The target is a bacterial STAS/SEC14 domain-containing protein, or possibly one domain of it. The site is a mostly helical surface with a few adjoining loop residues, where charged side chains lie beside hydrophobic ones. The binder is a nanobody.

Target sequence: MQEITFITYKGVRILYEDLENAKQEDVLPWIERAKGVIRSQPEKSVLALLNVKNAKFDTEVTAALKEFAKGNEPYVKFAAVYGIEGLKEIIFKSVLTFTGRKNLVLCKTLEEAKDILASKV

Starting nanobody: QVQLQESGGGLVQAGGSLRLSCAASGSSRIIDLWDWDRQAPGKQRELVATITIKGRTVYADSVKGRFTISRDNAKNTVYLQMNSLKPEDTAVYYCNAQLYESEDTIDQYWGQGTQVTVSS

Predicted structure:
């Protein structure tokens, strides 16, 4: 089961959105849980770390992620995404284009993602 | 290999309608996911609408209620019906076709773009 939890890193509270090794069938239910957590937070307060390493996406997940990212925009201060390799880059560039968000970066390591988020306090 | 042919762009007065089409040729199978994007001069490319092979649709807030994406799988074609057009809709519109070849491979194809100009 894929997780969504708050962690503390260098004194900063980060929402860790763990989709590592997720199958496409796991992602849609996870999105529904994640909406509840994120959209209950104060506006522009969430520092989000999304881990999609080895996650499997289909067309339904791709479409759902576009809506998910757009609807989260009022609550997220900054987001970092880890685990984008090759083909997933197409999906996440499309998500960025759809949302128009400038408060999201793609990271090559989990440590880089955490460091960037910690810098946004 | 896969080639996309867009049509239906042009000049229209505000409040008018246009229907864009994009047909895929050279594909051995039905396109899995279609996007329509647009780009106005000096602005970033914007995703306008998405339709999946199962018929799930996504729309940008700026076009919701005015634009409708649809697909004809027999013709391997996507459409964008654009109603109640505004000057702000002026842009080059691009279709994008995606084939999910494996759990790790997505092939992506772009059209050349078609100009839509909405006069006030």
């Amino acid at each position: 089961m894929q997780e969504i939890t708050f962690i503390t890193y260098k004194g900063v509270r980060i929402l860790y959105e763990d989709l590592e090794n997720a199958k496409q069938e796991d992602v849609l239910p996870w999105i529904e849980r994640a909406k509840g957590v994120i959209r209950s937070q104060p506006e522009k307060s969430v520092l989000a770390l999304l881990n999609v390493k080895n996650a499997k996406f289909d067309t339904e997940v791709t479409a759902a992620l576009k809506e998910f990212a757009k609807g989260n925009e009022p609550y997220v201060k900054f987001a970092a995404v880890y685990g984008i390799e090759g083909l997933k880059e197409i999906i996440f560039k499309s998500v960025l284009t759809f949302t128009g968000r400038k408060n999201l970066v793609l990271c090559k390591t989990l440590e880089e993602a955490k460091d960037i988020l910690a810098s946004k306090v | 290999q896969v080639q996309l042919q867009e049509s239906g762009g042009g000049l229209v007065q505000a409040g008018g309608s246009l229907r864009l089409s994009c047909a895929a040729s050279g594909s051995s199978r039905i396109i899995d996911l279609w996007d329509w994007d647009r780009q106005a001069p000096g602005k970033q490319r914007e995703l306008v609408a998405t339709i999946t092979i199962k018929g799930r649709t996504v729309y940008a807030d700026s076009v919701k209620g005015r634009f409708t994406i649809s697909r004809d799988n027999a013709k391997n074609t996507v459409y964008l019906q654009m109603n109640s057009l505004k000057p702000e809709d002026t842009a080059v519109y691009y279709c994008n076709a995606q084939l999910y070849e494996s759990e790790d491979t997505i092939d992506q194809y772009w059209g050349q773009g078609t100009q839509v100009t909405v006069s006030s």

All structures and changes in binding described here come from a prediction model, with nothing measured at the bench. Each round mutates the template, meaning the best design so far. Residues are numbered sequentially along each chain, without an antibody numbering scheme.

Round 1 tries R56Y in the nanobody's CDR2 loop. The arginine rests against the target's E60 and A63 and forms a salt bridge with E60. The variant ranks far worse than the template, and the model cannot place it reliably. Tyrosine has no positive charge, so it is probably a poor substitute beside this acidic part of the helix.

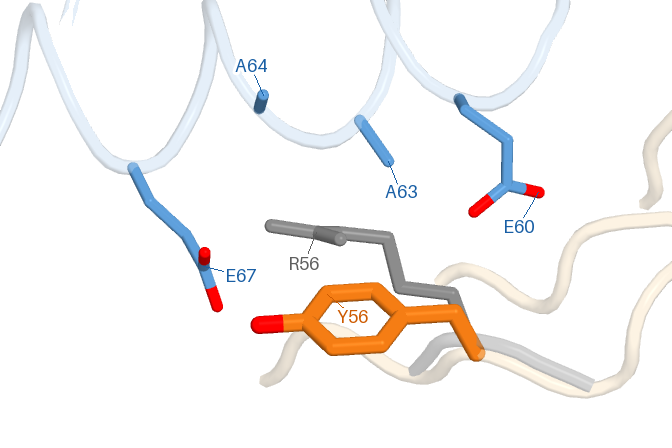
R56Y overlaid on the template's pose near target E60, A63, A64 and E67, with the old side chain gray, the new one orange and target residues blue. These views use one predicted model apiece and draw its polar contacts as dashes; the text goes by what most predictions agree on, which may be fewer bonds.

Round 2 makes V58M, also in CDR2, where the valine nestles against target A63, E67 and F98. It comes out far behind in the prediction, with no dependable binding pose. A compact, branched valine may fit this space in a way that a long, flexible methionine cannot.

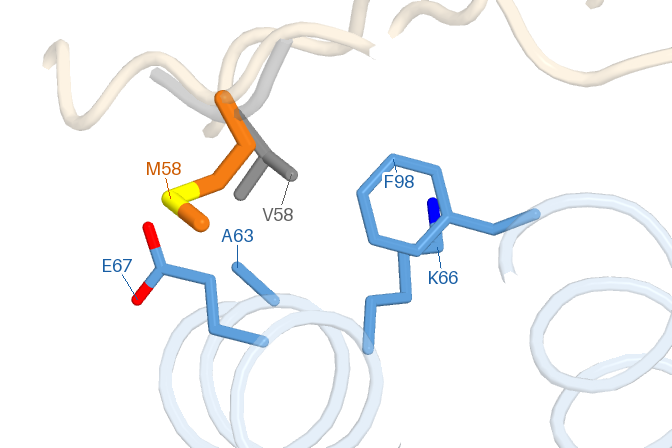
V58M overlaid on the template's pose, with target A63, K66, E67 and F98.

In round 3, D35G removes a CDR1 aspartate that forms a salt bridge with the target's K66. This ranks far worse, and the complex becomes uncertain. Losing the charge pair could contribute, but glycine also leaves a gap and loosens the backbone, so the cause may lie in the nanobody's own structure.

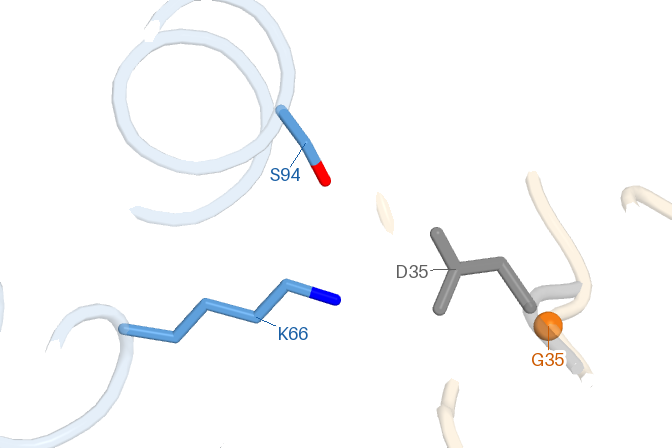
D35G overlaid on the template's pose, with target K66 and S94.

Round 4 tests T50I in CDR2, where the threonine hydrogen bonds to that same target lysine. The prediction puts it far behind and offers no trustworthy pose. Isoleucine is bulkier and lacks a hydroxyl, which plausibly makes it an awkward neighbor for the lysine's charged tip.

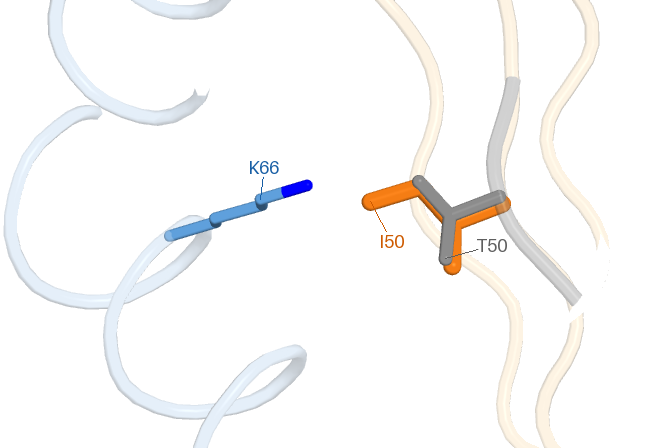
T50I beside the target's K66.

Round 5 brings D32P to a CDR1 position that only grazes target T59. The design ranks far worse and has no clear placement. So faint a contact does not explain the drop, though the aspartate may help the loop hold its shape.

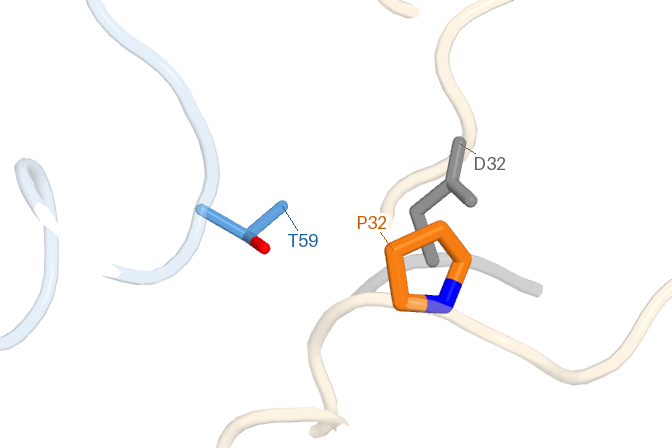
D32P beside the target's T59.

Round 6 moves to CDR3 with D104L, replacing an aspartate that brushes target L87. It comes out far behind in the prediction, which fails to settle on a complex. Pairing two leucines sounds reasonable, but aspartate often stabilizes turns and suits exposed positions, and that may count for more here.

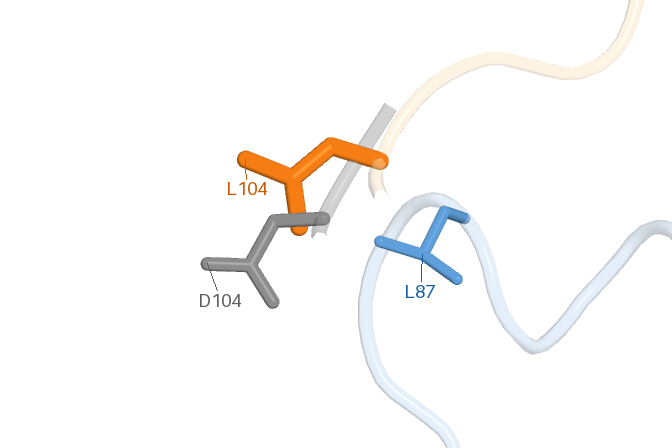
D104L beside the target's L87.

Round 7 makes I106H in CDR3, where the isoleucine leans on target I91. The result ranks far worse, with no pose reliable enough to read. Histidine's polar ring is probably a poor match for the hydrophobic patch formed by the target's L87, I90 and I91.

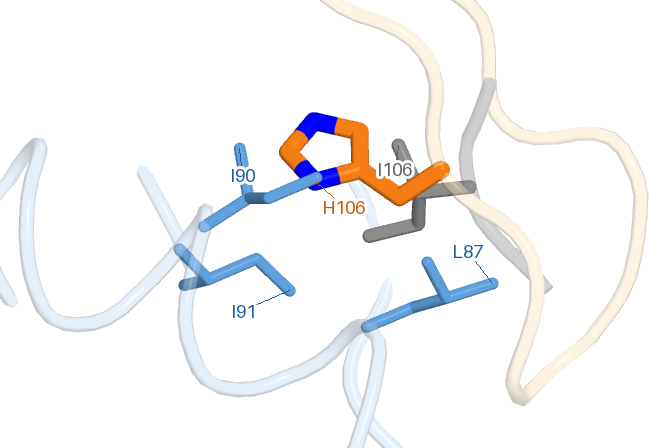
I106H with target L87, I90 and I91.

Round 8 tries T57I, at a CDR2 threonine in marginal contact with target E67. It ranks about level with the template and is not kept. The isoleucine makes no consistent contact with the target, which suggests that this side chain contributes little to the interface.

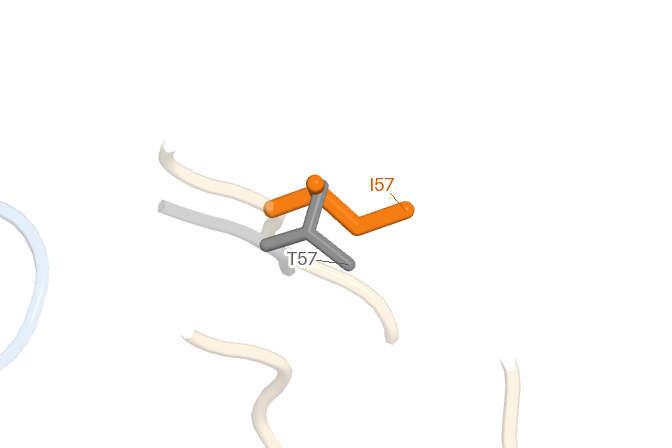
T57I, with no target residue near enough to draw.

Round 9 returns to the CDR2 valine that sits against target A63, E67 and F98, this time with V58D. The variant lands far behind in the prediction, and its position on the target is unresolved. Aspartate would put a negative charge beside both a glutamate and a phenylalanine ring. Taken with V58M, this suggests that the position needs the right shape as well as a nonpolar surface.

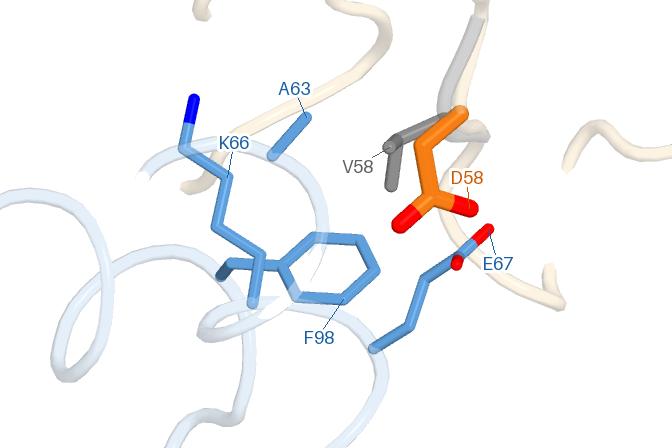
V58D overlaid on the template's pose, with target A63, K66, E67 and F98.

In round 10, Q108E changes a CDR3 glutamine that lies against target I90. It ranks better and becomes the template. The glutamate only skims I90, so closer packing does not account for the gain. Its negative charge might suit the target's nearby K93, although no salt bridge is established.

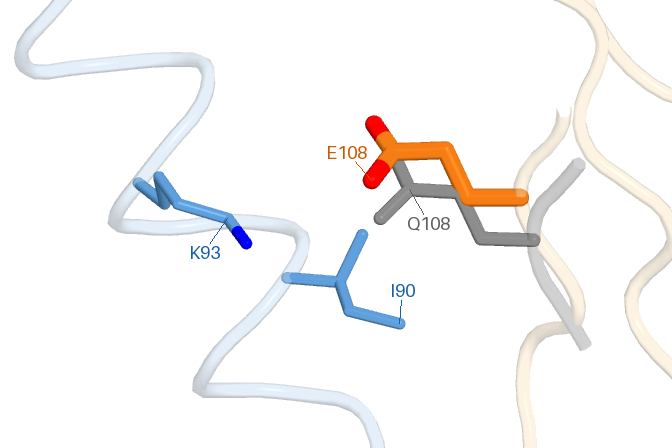
Q108E with target I90 and K93.

Round 11 combines V58L in CDR2 with Y100E and D104Y in CDR3. In the template, V58 still meets target A63, E67 and F98. The nanobody's Y100 rests on target D58 and T59 and hydrogen bonds to T62, while its D104 shares a backbone hydrogen bond with target L87. The combination ranks far worse and yields no credible pose. No single mutation can be blamed: leucine may crowd the valine's space, glutamate trades a ring for a negative charge near target D58, and tyrosine may disturb the loop.

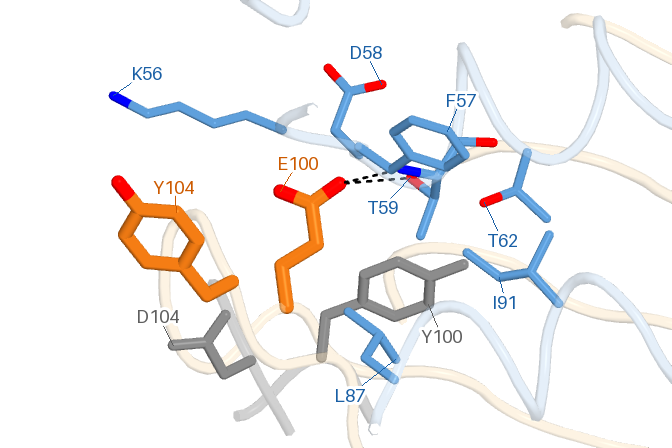
Y100E and D104Y with target residues including D58, T59, T62 and L87.

Round 12 tests D32G, at the CDR1 aspartate on the fringe of target T59. It comes out far behind in the prediction, without a well-defined complex. Both rigid proline and flexible glycine fare badly here, hinting that the aspartate itself does something useful within the loop.

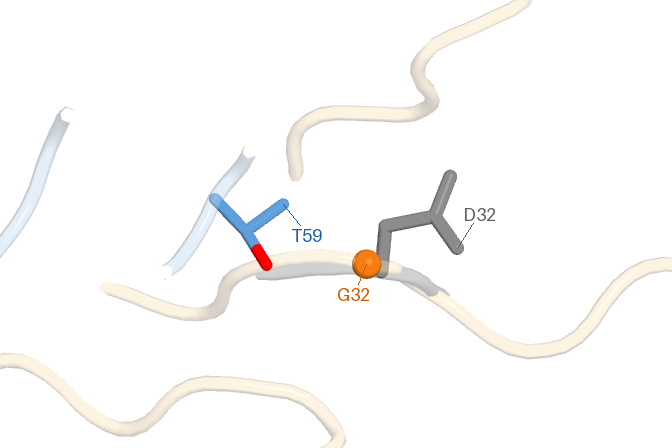
D32G beside the target's T59.

Round 13 makes Y59L in the nanobody's CDR2, where the tyrosine has only a glancing contact with target F98. This comes out ahead in the prediction and joins Q108E in the template. The leucine touches F98 just as lightly, so the contacts leave the improvement unexplained.

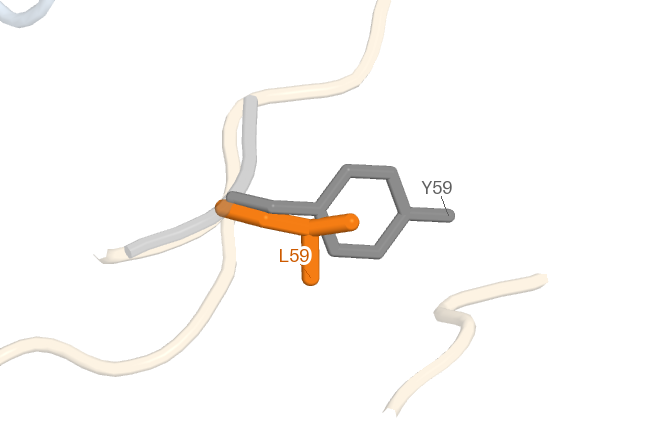
Y59L, with no target residue within drawing range.

Round 14 introduces L33V in CDR1 together with Y100W and I106A in CDR3. Beforehand, the leucine contacts target T59 and T62, and the tyrosine lies on target D58 and T59 with its hydrogen bond to T62. The isoleucine sits against target L87, I90 and I91. The design ranks far better, and all three mutations enter the template.

The new W100 stretches across target F57, D58, T59 and T62 and reaches L87 and I91. Its smaller companions withdraw: V33 keeps only target T59, and A106 just brushes target L87 and I90. A plausible reading is that they make room for tryptophan's broad ring to bridge the two sides of the site, though this round cannot separate their effects.

Other contacts shift too. The nanobody's framework residue L47 gains contact with target S94 and a backbone hydrogen bond with T97. Its D35 and T50 lose their polar bonds to target K66, with T50 now simply resting against the lysine, and its R56 no longer lies against target E60. Those particular bonds to K66 therefore seem dispensable in this arrangement.

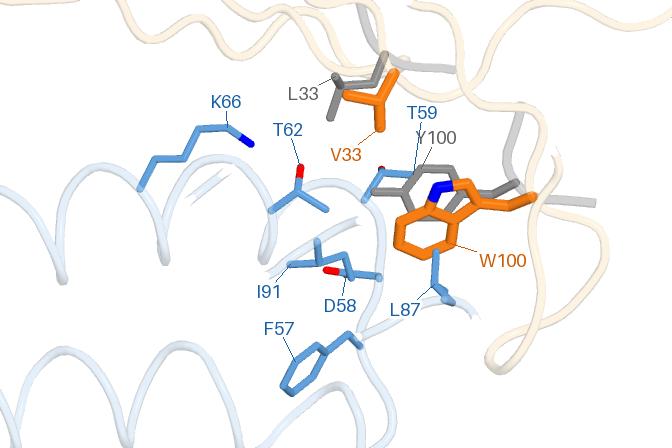
Y100W and L33V with target F57, D58, T59, T62, K66, L87 and I91.

Round 15 tries D32I in CDR1, where the aspartate still makes only slight contact with target T59. The variant ranks far worse and cannot be placed with confidence. Three very different replacements now give the same result, which points toward a structural or electrostatic role that the direct contacts do not reveal.

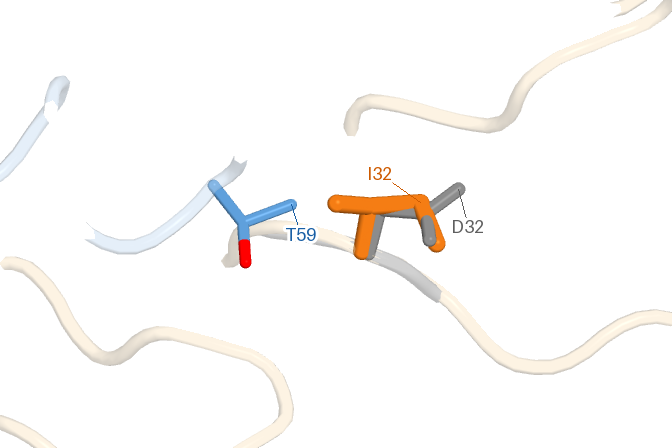
D32I overlaid on the template's pose, beside target T59.

Round 16 joins V33L in CDR1 with W100F and E103D in CDR3. The valine touches target T59, the tryptophan spans the site from target F57 and T62 across to L87 and I91, and the glutamate lies along target K56. The trio comes out far behind in the prediction, so the template stays.

The restored L33 regains target T62, and D103 forms a salt bridge with target K56 and a hydrogen bond to Q24. The nanobody's D35 also recovers its salt bridge with target K66. However, F100 loses target F57, T62 and I91, while the nanobody's T50 and I53 slip away from target K66 and T59, respectively. The added polar bonds apparently do not make up for the lost packing, although no one mutation is isolated.

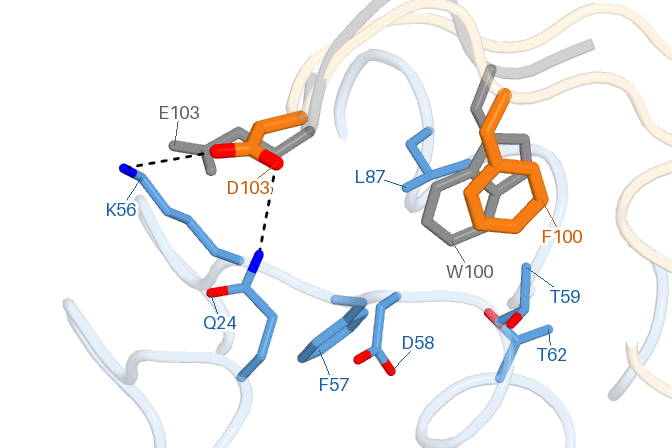
W100F and E103D with target Q24, K56, F57, D58, T59, T62 and L87.

The best design overall is the template from round 14, carrying L33V, Y59L, Y100W, I106A and Q108E. It ranks far better than the starting nanobody, and its interface is predicted with confidence.

Final nanobody: QVQLQESGGGLVQAGGSLRLSCAASGSSRIIDVWDWDRQAPGKQRELVATITIKGRTVLADSVKGRFTISRDNAKNTVYLQMNSLKPEDTAVYYCNAQLWESEDTADEYWGQGTQVTVSS

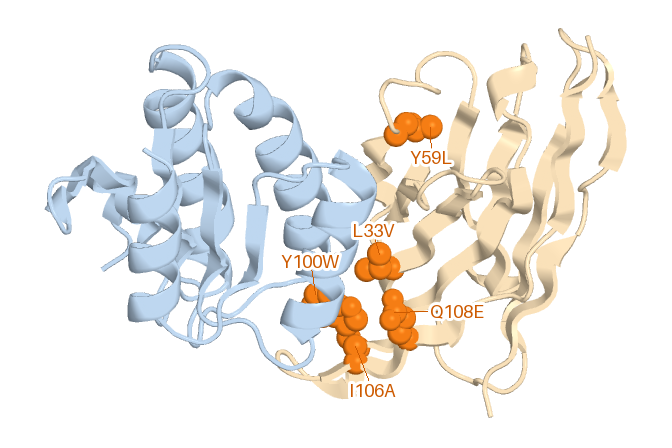
The final complex, with the target pale blue, the nanobody pale orange and the side chains that differ from the start as orange spheres.

So what does this target want from a binder? The predictions favor a broad aromatic side chain at nanobody position 100, with tryptophan linking the target's F57 to T62 stretch to its L87 and I91. That preference comes as a package with small nonpolar residues at 33 and 106. Glutamate at 108 and leucine at 59 of the nanobody each help, for less obvious reasons.

In CDR2, the predictions favor a compact valine at 58 against target A63, E67 and F98, and a small threonine at 50 beside target K66. They also favor arginine at 56, which pairs with target E60 at the start and E67 in the final design. The nanobody's L47 and T52 add packing and hydrogen bonds, though neither is tested by mutation.

The changes to avoid, as modelled, are a longer or charged side chain at nanobody position 58, histidine at 106, and the replacements tried for the aspartates at 32, 35 and 104, even where these hardly touch the target. Extra salt bridges look like a poor trade if they come with less packing around W100.